User: A binder to this site on Alba, an archaeal DNA/RNA-binding protein, has to cover exposed hydrophobic side chains on helices while accommodating charged and polar neighbours. How does this nanobody approach that problem?

Target: MSTDERVYVGSKPILAYVTAVLTAFSRADSVNVMARGRAISSAVDIVEVTRRRFMSDIKVDDISIGTEILGEEGNKRNVSTITIKLSKP

Starting nanobody: EVQLVESGGRLVRTGGSLRLSCAASGRISSIKVIGWFRQAPGKEREVVAAIIIDYDFPWHADFVKGRFTISRDNAKNTVYLQMNSLKPEDTAVYYCAALEELSPGDFIDYWGQGTQVTVSS

Computed backbone of the complex, before any changes:
């Protein structure tokens, strides 16, 4: 039974997250790259750099988008989200 | 500008070992990723191994895992590919390659001239 690995994209350089994705694939066959707001563009870049320059045979199995409520009581806001599911053959 | 010079390619027997070297010179402080590609006759160029320099992270393609090891000598600005348990299907021109920019494009910023590795039966 395979276990999905998750990579949460934040404000670090793209290579930090590419490294995390490559590390996750050393121990799993499926990796979810997850991001919110402005990090969404970086998530797509991370997936494409990984696929085009390191692991050309990985597949994008699913892309899910949504909305998340962030912040504390009294100061909440909506942000867009993405989850990109990757698998290697 | 960055210059990459490969060496060490030669004819070896199946099961043999070989070490390739890639000497980097010029504006090497700007390089983010350095590694090895190969191209066999009639096939597309494929990545073999790479080092993500800022994180000292070596990565190897699955088809060479356990057989090939990438390493780097910072003092000499040299990257190595140790190739063990060589098979005839490893026969290819091996290219050193380097990347300054992390965009999702297909382009590599710098290529070496290539070094021929031939693995005989």
């Amino acid at each position: 039974m395979s276990t999905d690995e998750r990579v949460y994209v934040g404000s670090k350089p793209i290579l930090a997250y590419v490294t995390a994705v490559l590390t996750a694939f050393s121990r799993a066959d499926s990796v979810n790259v997850m991001a919110r707001g402005r990090a969404i563009s970086s998530a797509v870049d991370i997936v494409e750099v990984t696929r085009r320059r390191f692991m050309s045979d990985i597949k994008v199995d699913d892309i899910s988008i949504g909305t998340e409520i962030l912040g504390e009581e009294g100061n909440k806001r909506n942000v867009s989200t993405i989850t990109i599911k990757l698998s290697k053959p | 500008e960055v210059q990459l010079v490969e060496s060490g390619g030669r004819l070896v027997r199946t099961g043999g070992s070989l070490r390739l070297s890639c000497a980097a010179s010029g504006r090497i402080s700007s390089i983010k990723v350095i590694g090895w590609f190969r191209q066999a006759p009639g096939k597309e160029r494929e990545v073999v191994a790479a080092i993500i320099i800022d994180y000292d992270f070596p990565w190897h393609a699955d088809f060479v895992k356990g057989r090939f090891t990438i390493s780097r000598d910072n003092a000499k600005n040299t990257v190595y590919l140790q190739m063990n348990s060589l098979k005839p299907e490893d026969t290819a021109v091996y290219y050193c390659a380097a990347l300054e920019e992390l965009s999702p494009g297909d382009f590599i910023d710098y290529w070496g001239q290539g070094t021929q590795v031939t693995v005989s039966s």

Model: All structures and binding changes here come from computation, not measurement. The binder's CDR2 residues I52, Y55, F57 and W59 spread over target L15, A16, T19, L22, T23, F54 and M55. Binder V33 and V47 also meet target F54, while CDR3 makes polar contacts with target R52 and R53. This design is our initial baseline.

User: What happens with the binder mutations W59L and L102I?

Model: The variant is predicted to bind more weakly. In the baseline, W59 rests against target L22, F54 and M55, and L102 against target L15. Leucine may cover too little of the tryptophan's patch, but no reliable pose emerges, and the two effects cannot be separated.

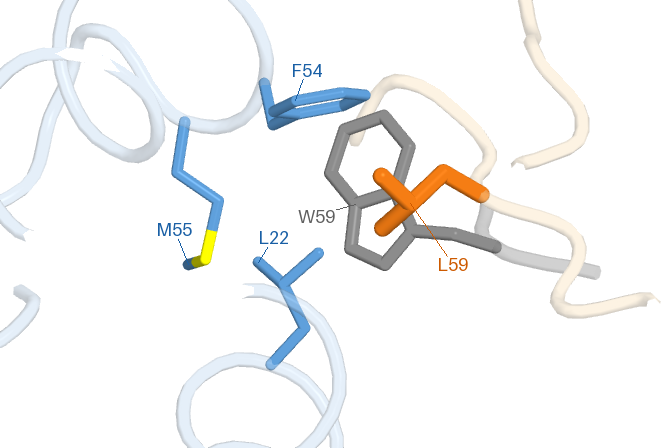
W59L beside target L22, F54 and M55, with the old side chain gray, the new one orange and target residues blue. Here and below, any dashes link polar atoms that lie close in one sampled model; only those that persist from model to model count as bonds in the text.

User: What about F57I with L102K?

Model: Predicted binding is greatly reduced. The pair removes an aromatic ring from target T19, L22 and T23 and puts a charge where leucine meets target L15. Either could be costly, and the variant cannot be placed with confidence.

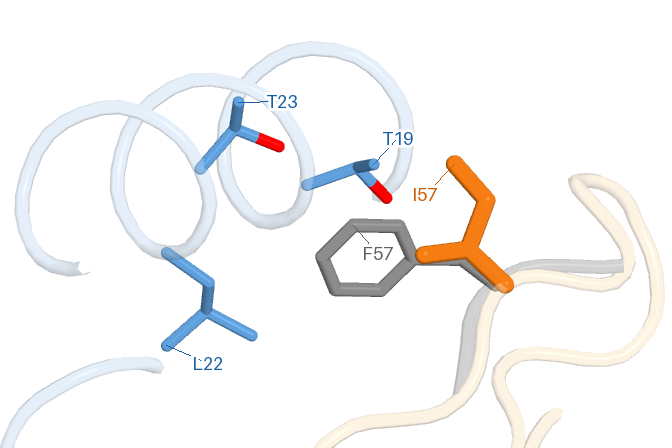
F57I overlaid on the baseline pose, with target T19, L22 and T23.

User: And V33L with F57L?

Model: This comes out far behind in the prediction. Binder V33, in CDR1, touches target F54, and leucine adds bulk there. At binder position 57, leucine stays hydrophobic but lacks the flat ring. With no dependable structure, neither mutation can be singled out.

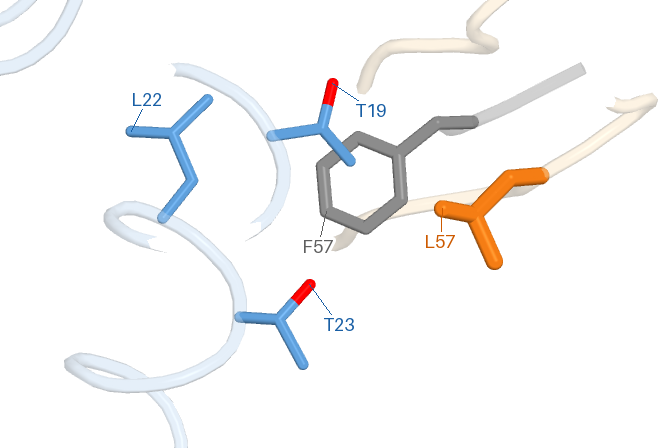
F57L with target T19, L22 and T23.

User: What does K32F do alone?

Model: It is predicted to be strongly deleterious. This CDR1 lysine only grazes target L15, so its contacts do not explain the size of the loss, and the new pose is uncertain. Proximity to a target leucine is evidently not enough to favor a hydrophobic replacement.

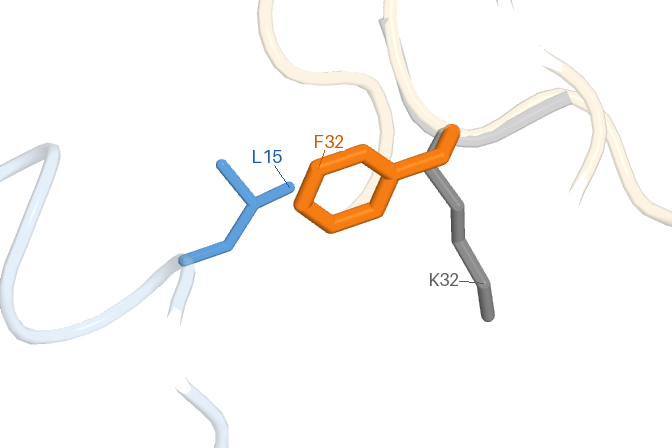
K32F superimposed on the baseline pose, near target L15.

User: How does I52N with D106Y fare?

Model: The variant is predicted to bind much more weakly. I52 nestles against target L15, T19 and F54, where a polar amide would probably be poorly satisfied. Tyrosine also removes the charge behind D106's salt bridge to target R52. Both are plausible causes, though the new contacts are unresolved.

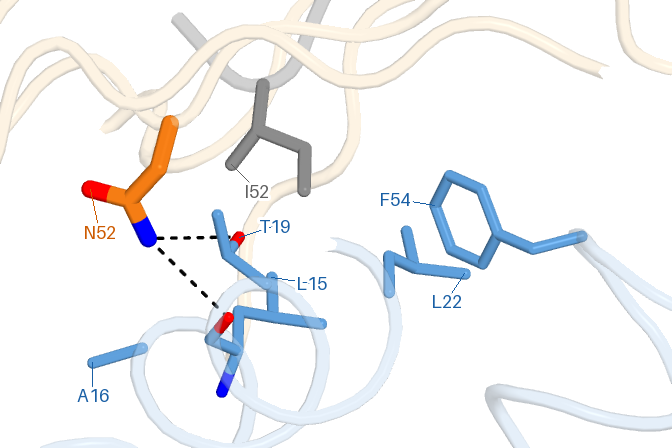
I52N among target L15, A16, T19, L22 and F54.

User: What about F57V by itself?

Model: Predicted binding is sharply reduced, and no convincing pose remains. This isolates binder position 57, suggesting that short, branched valine cannot replace the ring's coverage of target T19, L22 and T23. That reading also fits the variants carrying isoleucine or leucine there.

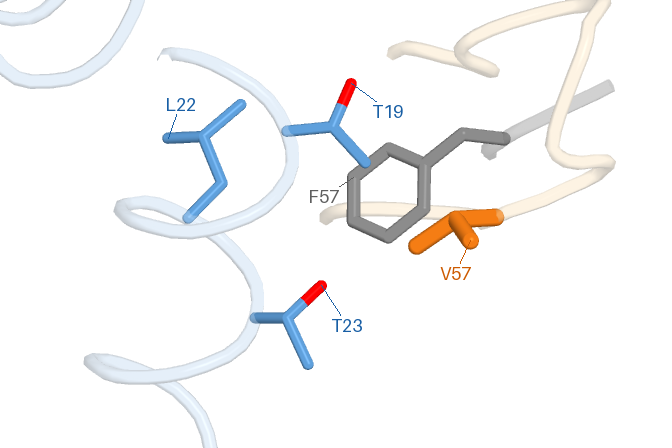
F57V facing target T19, L22 and T23.

User: And I52S together with W59I?

Model: The pair falls far behind in the prediction. Both original side chains lie against target F54 and its hydrophobic surroundings. Shrinking both, and making one polar, probably leaves that surface poorly covered, although there is no trustworthy pose to confirm it.

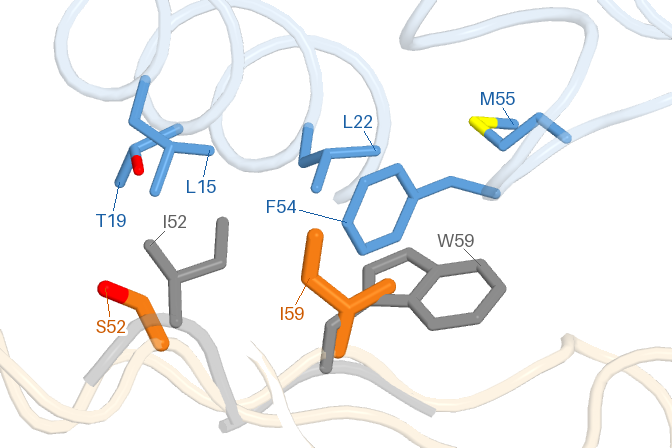
W59I and I52S placed on the baseline pose, with target L15, T19, L22, F54 and M55.

User: What does F107Y change?

Model: It is predicted to be neutral. This CDR3 residue makes a backbone hydrogen bond to target R53 both before and after, which may be why an extra hydroxyl on the ring matters little. The starting design remains the baseline.

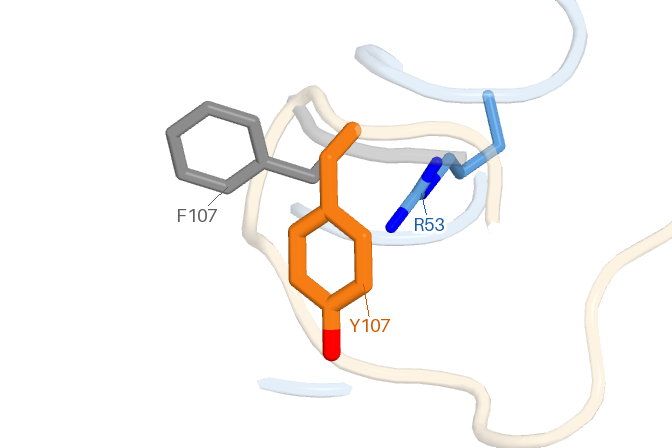
F107Y next to target R53.

User: How about Y55S with D106S?

Model: Together they are predicted to be highly deleterious. Y55 lies over target L15 and A16, and D106 pairs with target R52. Serine supplies neither a broad ring nor a negative charge, so either loss could matter. The variant's placement is uncertain.

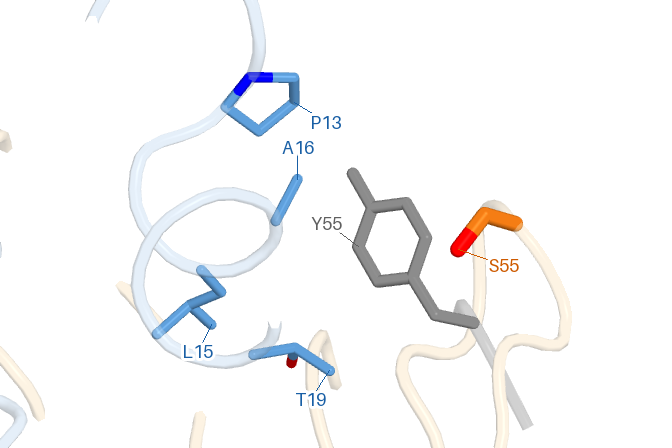
Y55S with target P13, L15, A16 and T19.

User: What happens with V33W?

Model: This variant is predicted to bind more tightly and becomes the baseline. Tryptophan keeps valine's contact with target F54 while offering a larger, aromatic surface. Elsewhere, binder Y55 gains target T19, and binder L102 gains target R53 and F54. Binder I52 loses target L15 and T19, and binder P104 loses its backbone hydrogen bond to target R52. The benefit may therefore involve repacking as well as the ring itself.

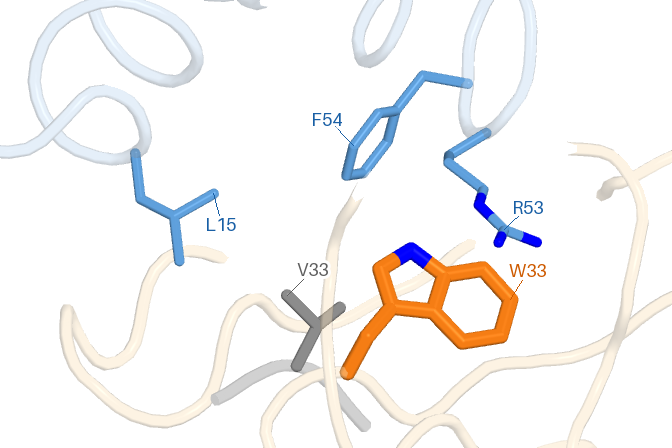
V33W beside target L15, R53 and F54.

User: On that baseline, what do S103L and G105Y do?

Model: They greatly reduce predicted binding. Both original CDR3 residues make backbone hydrogen bonds to target R53. Such bonds depend on loop shape, and glycine permits conformations that other residues resist. Bulky replacements might distort the loop, but no reliable pose shows whether they do.

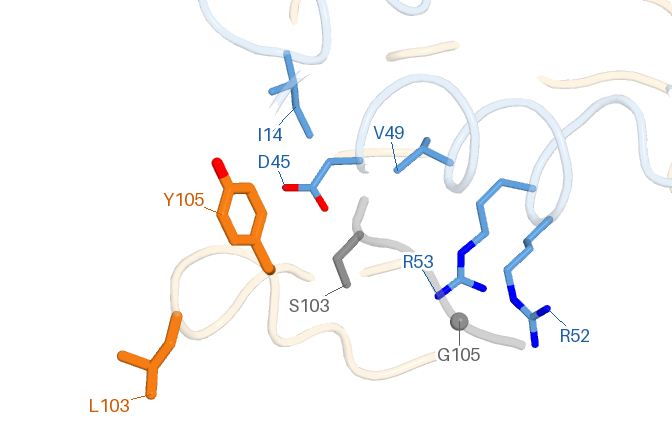
G105Y and S103L overlaid on the baseline pose, with target I14, D45, V49, R52 and R53.

User: And L99M with I108Y?

Model: Predicted binding is essentially unchanged, so neither is kept. In CDR3, M99 retains leucine's contact with target R53 and adds target L15. I108 only brushes target R53, and Y108 finds no lasting partner. As the pose shifts, binder K32 meets target L15, and binder W33 and V47 meet target R53. In exchange, binder Y55 leaves target T19, binder L102 leaves target L15, and binder D62 loses its salt bridge to target K88. The gains and losses may cancel.

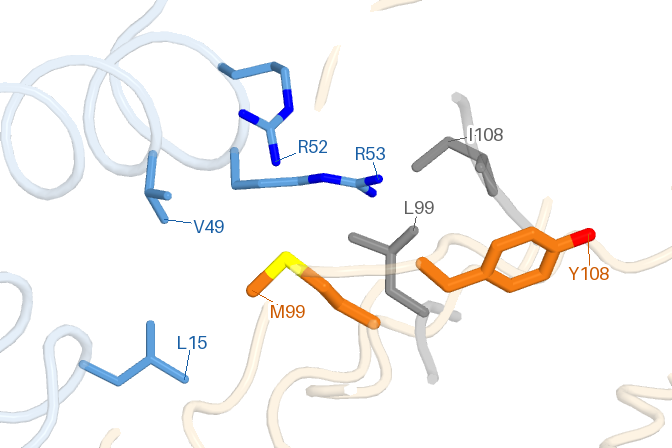
L99M and I108Y with target L15, V49, R52 and R53.

User: What about W59M with L99E?

Model: The variant comes out about level in the prediction, and the baseline stays. Its pose, however, is different. Whereas W59 covers target L22, F54 and M55, M59 sits against target I14, L15 and V49. Binder position 99 trades packing on target R53 for a salt bridge to target K12. The new arrangement may compensate for the missing tryptophan, so this does not show that methionine can do the same job.

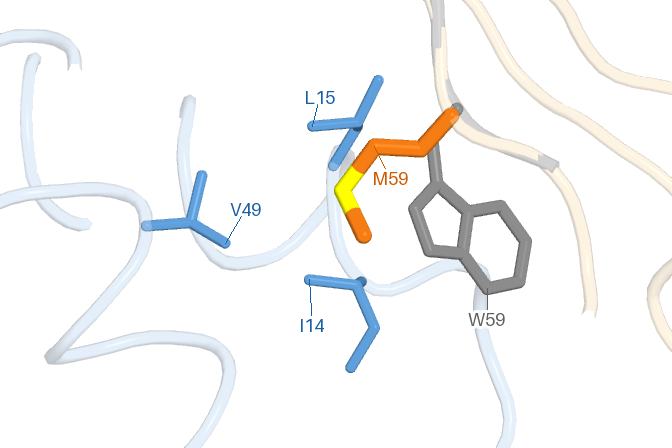
W59M with target I14, L15 and V49, the old binder superimposed on the new pose.

User: How do W33V and P58L fare together?

Model: Predicted binding is improved, and both are carried into the baseline. The restored V33 touches target L15 as well as F54. Position 58, in CDR2, has no persistent target contact as either proline or leucine. The pose shifts, bringing binder K32 and I52 against target L15 and binder A50 against target F54. Binder Y55, D62 and L102 lose their respective contacts with target T19, K88 and L15. Since proline constrains the backbone, replacing it may let the neighbouring binder residues F57 and W59 settle differently.

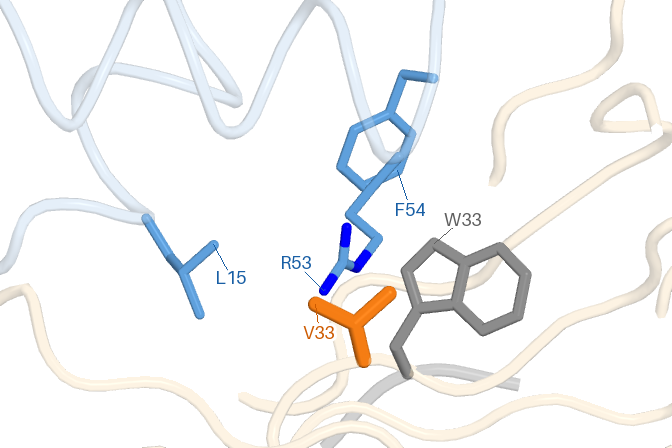
W33V near target L15, R53 and F54.

User: What does Y55N do from there?

Model: It comes out behind in the prediction and is not kept. Tyrosine's packing on target L15 and A16 gives way to an asparagine hydrogen bond with target T19, while binder F107 picks up target L15. These additions apparently do not repay the loss of the ring.

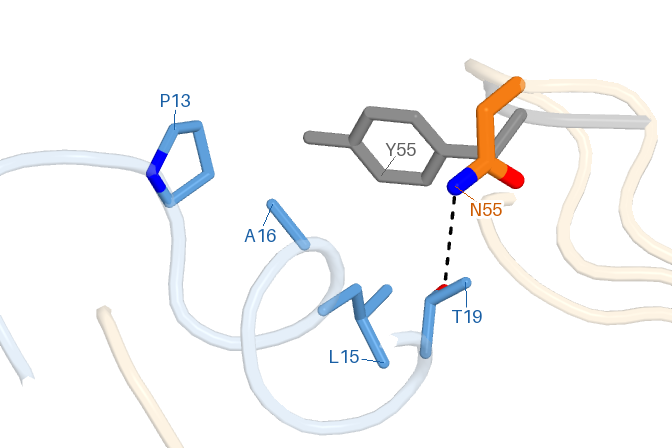
Y55N beside target P13, L15, A16 and T19.

User: And I52F with W59G?

Model: This variant is predicted to bind far more weakly. Phenylalanine may crowd the space I52 fills against target L15, T19 and F54, while glycine leaves no side chain to cover target L22, F54 and M55. The pose is unresolved, as is each mutation's share of the loss.

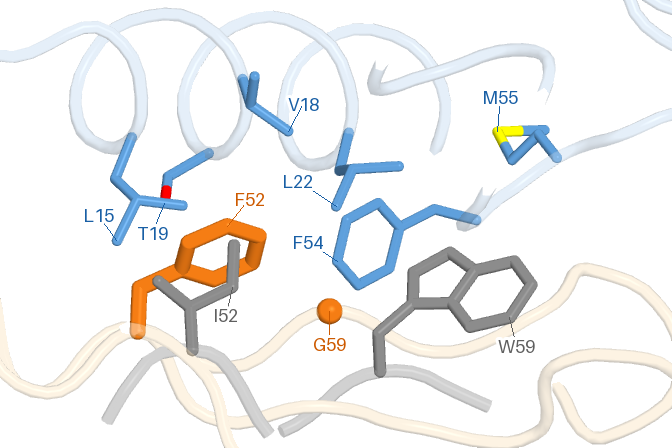
I52F and W59G among target L15, V18, T19, L22, F54 and M55.

User: Which design leads overall?

Model: The variant produced by W33V and P58L leads: EVQLVESGGRLVRTGGSLRLSCAASGRISSIKVIGWFRQAPGKEREVVAAIIIDYDFLWHADFVKGRFTISRDNAKNTVYLQMNSLKPEDTAVYYCAALEELSPGDFIDYWGQGTQVTVSS

Because binder position 33 returns to valine, it differs from the start only by P58L, yet it comes out far ahead of the start in the prediction. That comparison isolates P58L, whose effect is presumably indirect. The modelled interface is moderately confident. CDR2 still covers the hydrophobic patch, but CDR3 engages differently: binder F107 rests on target V49, and binder D109 forms a salt bridge with target R53.

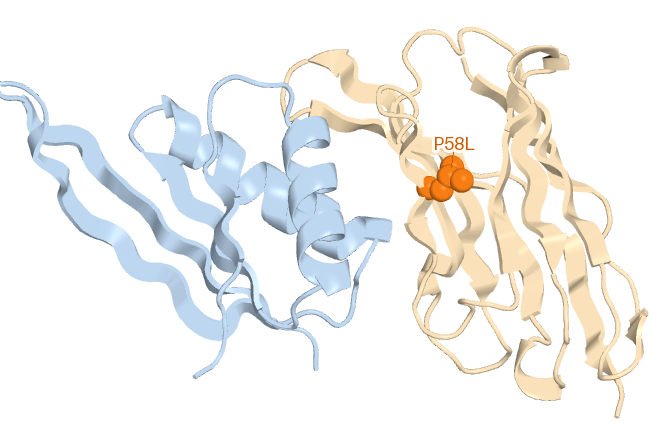
The whole final complex, with the target pale blue, the binder pale orange and the P58L side chain as orange spheres.

User: So what does this target want from a binder?

Model: The predictions favor broad hydrophobic coverage of target L15, T19, L22 and F54, carried mainly by CDR2. Single mutations support aromatic rings at binder positions 55 and 57. Binder I52 and W59 also look well suited, although that evidence comes from paired mutations, and one variant lacking W59 holds level in another pose. Leucine is favored over proline at binder position 58, and either valine or tryptophan at position 33 can meet target F54.

Beside that patch, the leading model engages target R53 with nonpolar binder V47 and L99 and acidic D109. The predictions discourage making the CDR2 contact residues small or polar, placing phenylalanine at binder position 32, and adding bulk at binder positions 103 and 105 together.